# A nanobody against subunit F of a V-type ATP synthase

The site on subunit F of the V-type ATP synthase from a Methanomicrobiales archaeon posed a mixed chemical problem. A helix exposed greasy side chains, with acids at one end and a basic strand alongside. A binder had to cover the grease without burying those charges unpaired.

The target sequence: MKMAVLGDEDLVWGMMLAGIRKARITKGPDDTREALNEWLRSPEIGVILLAGYAADQVRPFLSTVRKSRRLYPLIIEIRDESRRESNQSDPVGSERMGGTHGEGSHG

The starting nanobody, numbered sequentially rather than by an antibody scheme: QVQLVESGGGLVQAGDSLRLSCAASGRTFEDWSMGWFRQAPGKERERVASISWDGIRTDYADSVKGRFTISRDNAKRTLYLQMNTLKPEDTAVYYCAALTPTSAAYWGQGTQVTVSS

Backbone model:
Amino acid sequence: MKMAVLGDEDLVWGMMLAGIRKARITKGPDDTREALNEWLRSPEIGVILLAGYAADQVRPFLSTVRKSRRLYPLIIEIRDESRRESNQSDPVGSERMGGTHGEGSHG
Amino acid sequence: QVQLVESGGGLVQAGDSLRLSCAASGRTFEDWSMGWFRQAPGKERERVASISWDGIRTDYADSVKGRFTISRDNAKRTLYLQMNTLKPEDTAVYYCAALTPTSAAYWGQGTQVTVSS
């Protein structure tokens, strides 16, 4: 199974360095829902990394997905709201398959 | 399919300038988000610069700010990296990267830049 990432530029480019080949920089809530719908239909995708701000923009949609009782894909929200949302600061800055540097997570 | 081919690398002296190009083939280039990455011997690949799909946002690694400029020419389907005031620490293989509207990520094969002191 493969991983996909959806969010802002920093998250997406960072995850491309980690080897993710399904990646989208979202243009807004409609684009986020479109990407999620596409990936929910893709049996090869087991995990979706979703930027927290993007998840917030589509919360009702995510609730509907949870009601579907899917076992996969797992949708993991990547949070950095205290550093990213303190007067619109935008820091970030993971984890590869092999666990090279992911033990210091602060998501 | 999408193909990315970097060119313009070479051997230069510290303080020189060099311009890298990334020729893209495939579908509509102007909708792609693109970036330059590099990998020095013994180090992991790192982002050098990126440009958003709409062209409004650019970002640079701290080590190259003020010296490198990312740009694109949609008519030629080419991404550029202008590298000024080169330092030996900039020695690396430089890679072009792209994100297409279909959420697919692509890497080029790389071009070697060597900066001698």

All structures and outcomes here were computed, not measured, and real binding may differ.

At the start, the binder's Phe37, Arg45 and Trp107 covered the target's helical Trp13, Met16 and Leu17, while its Arg47 paired with target Asp10. Its CDR3 loop ran along target residues Arg21 to Ile25. Each candidate was made from the best design so far, the parent, and compared with it. Every substitution was in the binder.

## The strand and its neighbors

For tyrosine in place of Ser52 in CDR2, with isoleucine in place of Ser103 in CDR3, the predicted outcome was essentially unchanged affinity. Tyr52 hydrogen-bonded to target Glu9, which serine had only grazed, and reached target Ile25. Ile103 kept the backbone hydrogen bond to target Ala23 but lost serine's bond to Arg24. Gain and loss may have cancelled, and the parent stayed.

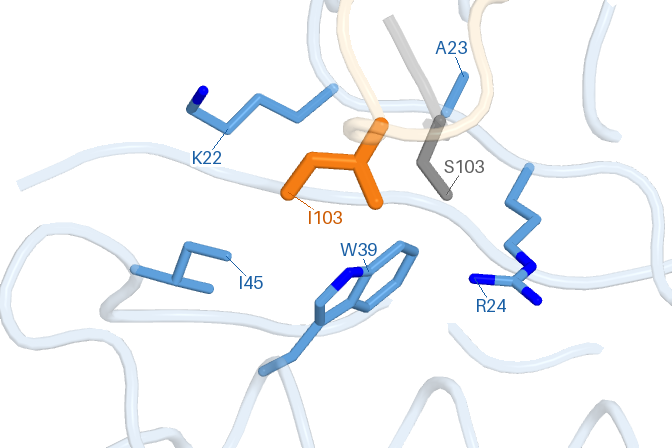
Isoleucine in place of Ser103 near target Lys22, Ala23, Arg24 and Trp39, with old side chains gray, new ones orange and target residues blue in the close-ups. These views use one predicted model apiece and draw its polar contacts as dashes; the text goes by what most predictions agree on, which may be fewer bonds.

According to the structural model, proline in place of Ala104 decreased binding. Alanine had scarcely met the target, and the candidate could not be placed reliably. Proline may have distorted a stretch where both neighbors, Ser103 and Ala105, made backbone hydrogen bonds to the target.

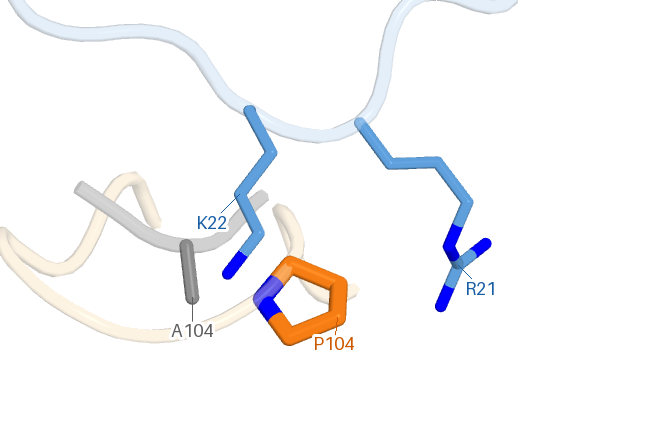
Proline in place of Ala104, beside target Arg21 and Lys22.

The expected outcome of isoleucine in place of Ser103, on its own, was a loss of binding. The pose became uncertain. Isoleucine has no hydroxyl to offer target Arg24, and the result suggested that Tyr52 had compensated for it earlier.

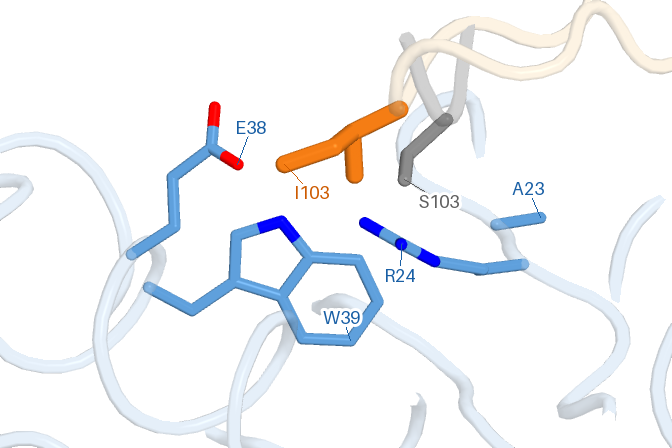
Isoleucine in place of Ser103, with target Ala23, Arg24, Glu38 and Trp39.

## The helix face and the adjoining loop

Glycine in place of Ala97, at the base of CDR3, was predicted to make the nanobody bind no differently. Alanine's methyl group had rested on target Trp13, whereas glycine only brushed Trp13 and Met16. That contact apparently mattered little, and the parent was retained.

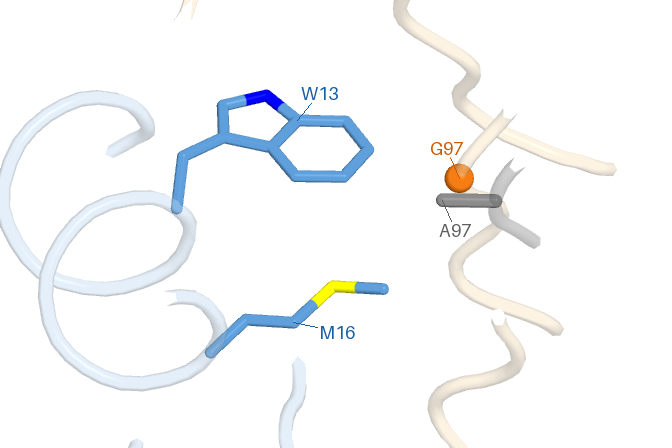
Glycine in place of Ala97, facing target Trp13 and Met16.

For lysine in place of Ser103, histidine in place of Ala104 and tyrosine in place of Ala105, the model gave severely impaired binding. No dependable pose emerged. Three larger residues may have crowded the loop where it bonded to target Arg21 and Ala23, and lysine brought positive charge to a basic strand. Their separate effects were unknown.

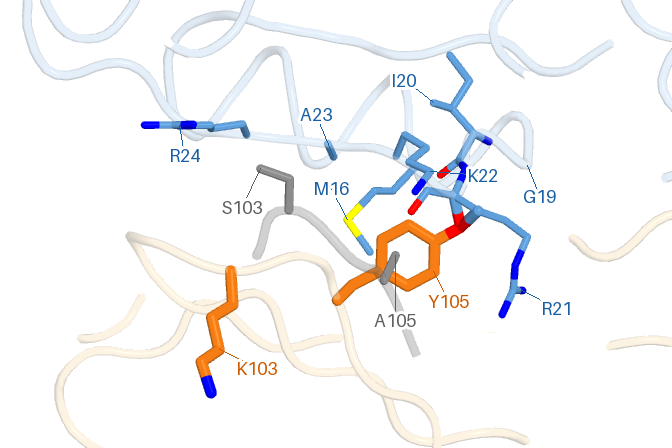
Tyrosine in place of Ala105 and lysine in place of Ser103, along target Met16 and Arg21 to Arg24.

The computed effect of valine in place of Ser33, in CDR1, was strongly unfavorable. Serine had lain at the fringe of target Trp13 and Ile25, and the candidate had no trustworthy pose. The contacts offered no explanation, though branching close to the backbone may have suited the position poorly.

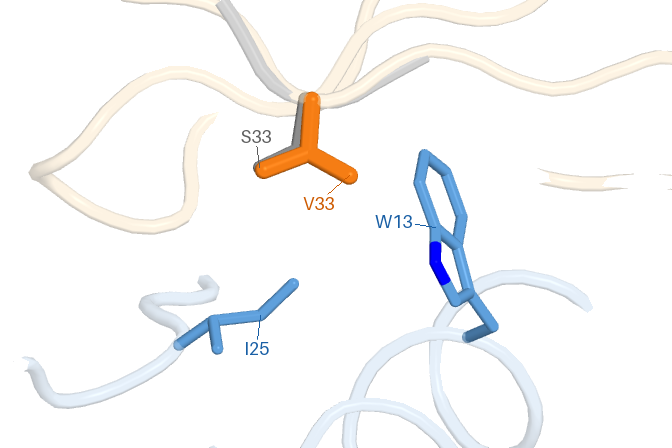
Valine in place of Ser33, overlaid on the parent's pose near target Trp13 and Ile25.

With phenylalanine in place of Met34 and valine in place of Ala97, the prediction was a loss of affinity. Methionine had hardly reached target Trp13, while alanine had lain against it. The pose was unresolved, and either enlargement might have disturbed the binder's surface beneath that ring.

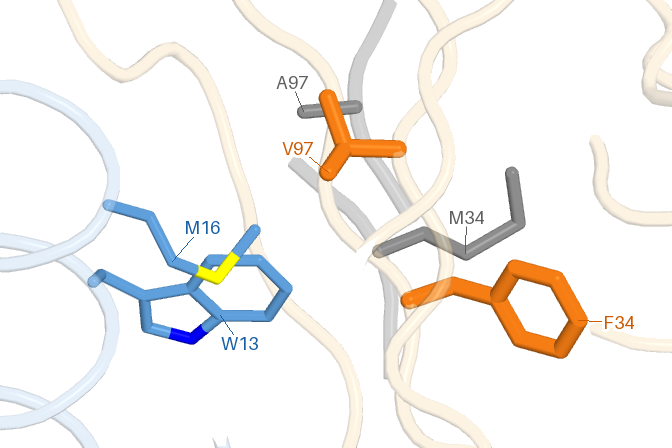
Valine in place of Ala97 and phenylalanine in place of Met34, near target Trp13 and Met16.

In the model, isoleucine in place of Leu99 increased binding. This CDR3 residue bridged the target's helix and strand. Isoleucine kept leucine's contacts with Trp13, Met16, Ala23 and Ile25 but gave up Val12, so any advantage probably lay in shape or backbone preference. This candidate became the parent.

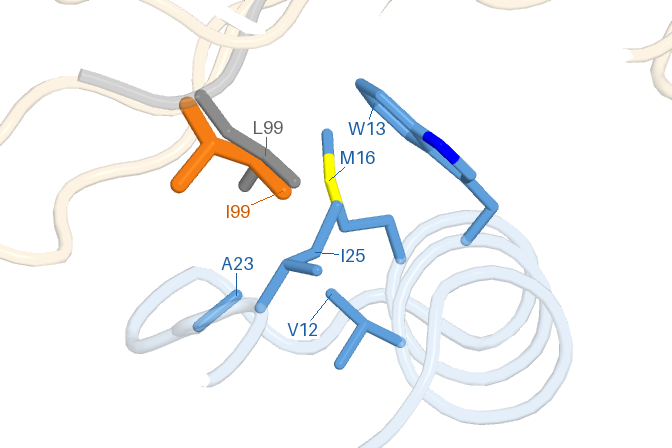
Isoleucine in place of Leu99, among target Val12, Trp13, Met16, Ala23 and Ile25.

The computed outcome of alanine in place of Ser103 was weaker binding. The backbone bond to target Ala23 survived, but the hydrogen bond to Arg24 and the packing on Trp39 disappeared. Elsewhere, binder Arg47 lost a salt bridge it had in the parent, to target Glu9. Since both alanine and isoleucine fell short, serine's hydroxyl seemed to matter.

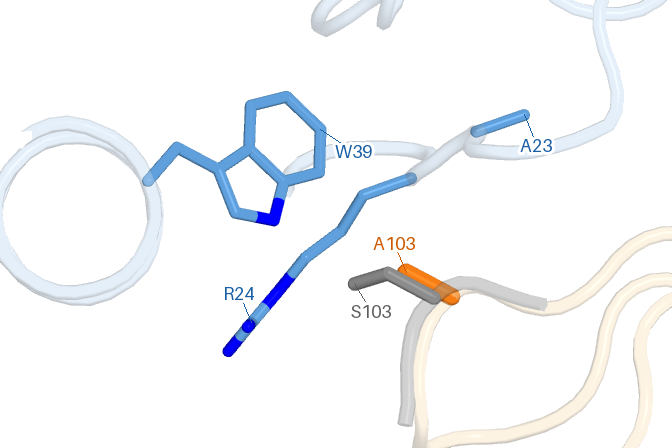
Alanine in place of Ser103, with target Ala23, Arg24 and Trp39.

Glutamate in place of Gly35, in CDR1, was expected to make the nanobody bind far worse. Glycine had sat just at the edge of target Trp13, and the candidate found no convincing pose. Having no side chain, glycine probably left room for the ring, which a long, charged residue would deny.

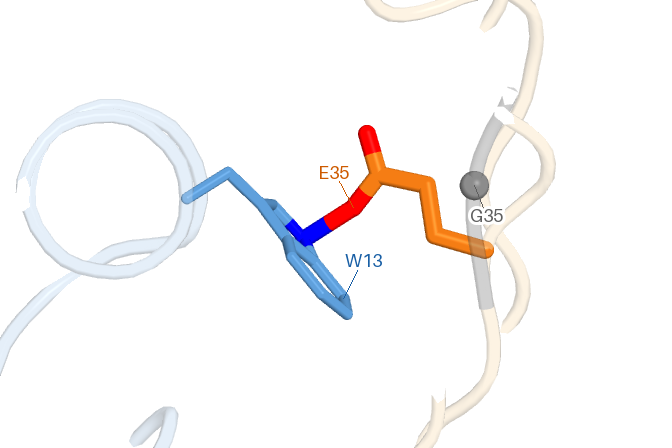
Glutamate in place of Gly35, next to target Trp13.

The model's result for serine in place of Pro101, in CDR3, was greatly improved binding. Proline had only skimmed target Arg24, and serine made no lasting contact, so direct interactions did not explain the gain. Removing the rigid ring may have let the loop settle against the strand. Ser101 was carried forward.

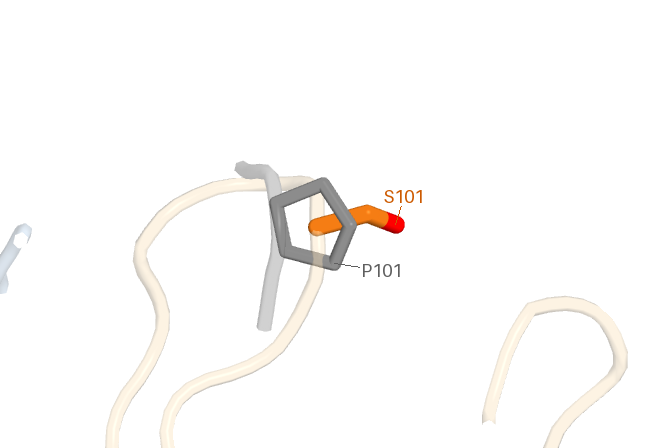
Serine in place of Pro101, with the earlier binder overlaid on the new pose and no target residue near enough to draw.

Threonine in place of Ser33, phenylalanine in place of Ile99 and alanine in place of Ser103 had a sharply unfavorable predicted effect. The model could not settle on a pose. Threonine branches like valine, phenylalanine may have overfilled the space between target Trp13 and Ile25, and alanine lacked the hydroxyl for Arg24. None could be singled out.

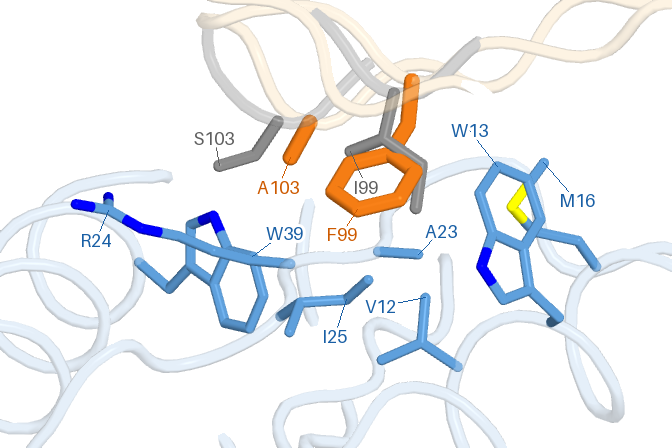
Phenylalanine in place of Ile99 and alanine in place of Ser103, with target Trp13, Met16, Arg24, Ile25 and Trp39.

## The charged margins

For leucine in place of both Asp59, in CDR2, and Ala97, the predicted outcome was a large loss of affinity. Asp59 had sat near the like charges of target Glu9 and Asp10. Leu59 packed against Glu9, which lost its salt bridge to binder Arg47 and its hydrogen bond to Ser50. Leu97 pressed on target Trp13 and Met16, and binder Ser103 no longer packed on Arg24. Stripping an acid of its partners, or crowding the helix, may have outweighed the relief from repulsion.

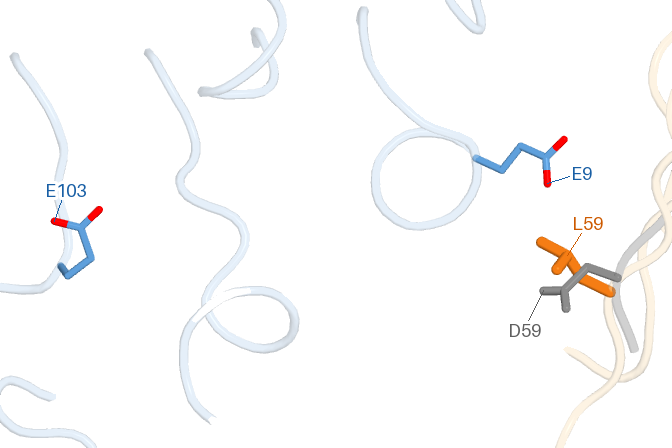
Leucine in place of Asp59, with target Glu9 and Glu103.

According to the model, aspartate in place of Ser33, with leucine in place of Met34, increased binding. Asp33, unbranched at its first side-chain carbon, packed on target Ile25, while Leu34 remained peripheral to Trp13. Target Glu9 exchanged binder Arg47 and Ser50 for a salt bridge with Arg57, and Ser103 lost its packing on Arg24. Neither substitution was tested alone, and both entered the parent.

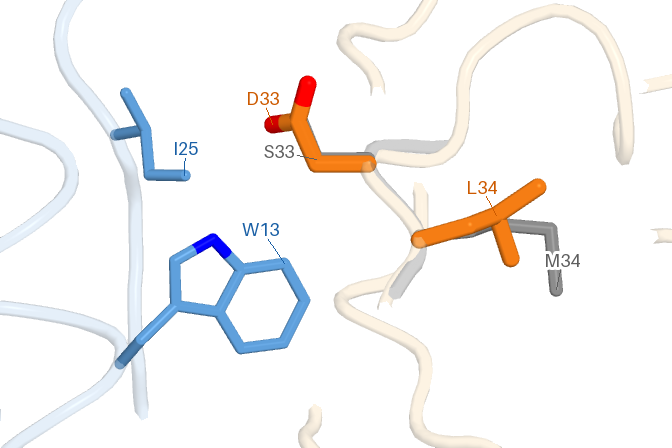
Aspartate in place of Ser33 and leucine in place of Met34, near target Trp13 and Ile25.

The expected outcome of threonine in place of Asp59, with isoleucine in place of Thr102 in CDR3, was no real change in binding. Thr59 removed the like charge near target Asp10, but Ile102 lost threonine's backbone hydrogen bond to target Lys22. These effects may have offset each other, and neither substitution was kept.

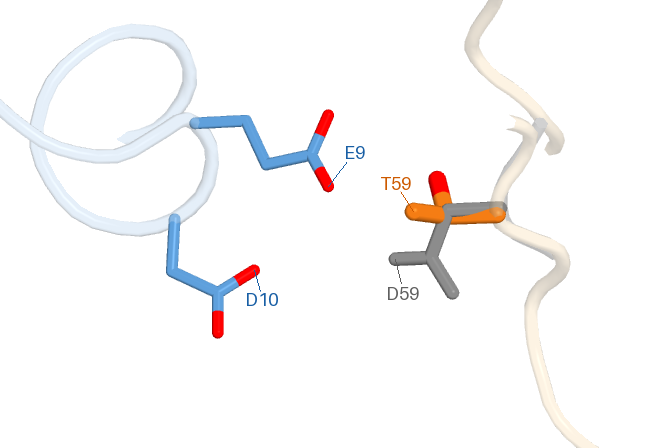
Threonine in place of Asp59, beside target Glu9 and Asp10.

Leucine in place of Ser52, serine in place of Thr102 and aspartate in place of Ala104 were together predicted to make the nanobody bind better. Leu52 packed on target Glu9, which regained binder Arg47 and Ser50 as partners and released Arg57. Ser102 preserved the backbone bond to target Lys22, and Asp104 added a salt bridge to that lysine. Complementary charge plausibly helped, although its share was not isolated. All three were kept.

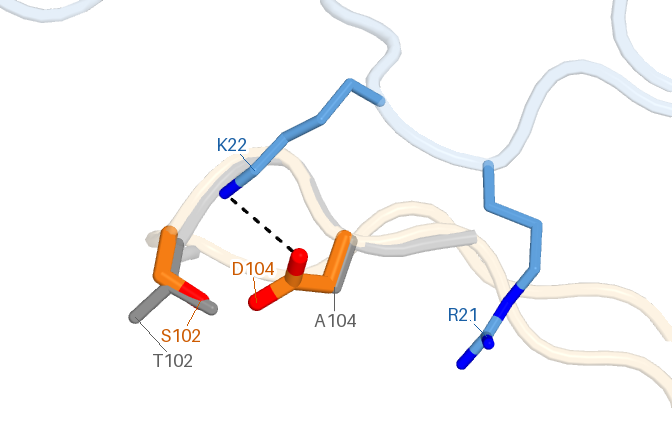
Aspartate in place of Ala104 and serine in place of Thr102, with target Arg21 and Lys22.

## The whole interface

That candidate was the best overall, with a confidently modelled interface and much stronger predicted binding than the starting design.

Its sequence: QVQLVESGGGLVQAGDSLRLSCAASGRTFEDWDLGWFRQAPGKERERVASILWDGIRTDYADSVKGRFTISRDNAKRTLYLQMNTLKPEDTAVYYCAAITSSSDAYWGQGTQVTVSS

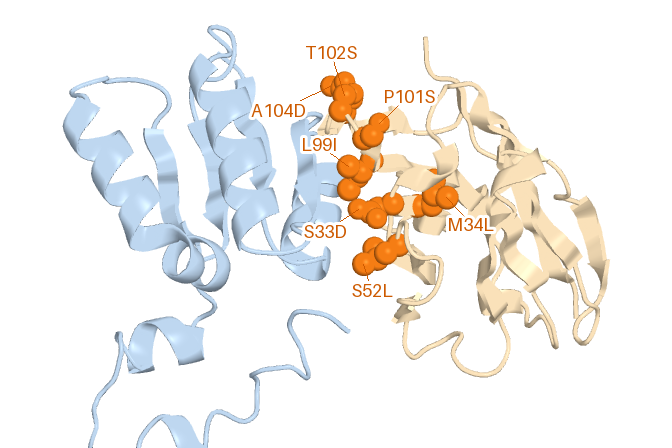
The final complex, with the target pale blue, the binder pale orange and side chains that differ from the start as orange spheres.

The predictions favored covering target Trp13, Met16 and Leu17 with the binder's Phe37, Arg45, Trp107 and a branched aliphatic Ile99, while keeping positions 35 and 97 small. Along the strand, they favored backbone hydrogen bonds from positions 103 and 105, a serine at 103 for target Arg24, and serine over proline at 101. At the margins, the preferred design supplied Arg47 and Ser50 for the target's acids, Asp104 for its Lys22, and Asp33 and Leu52 for packing, though the last three arrived only in combinations. The features to avoid were valine at 33, proline at 104, loss of the hydroxyl at 103 and, less certainly, added bulk against Trp13 or along the strand.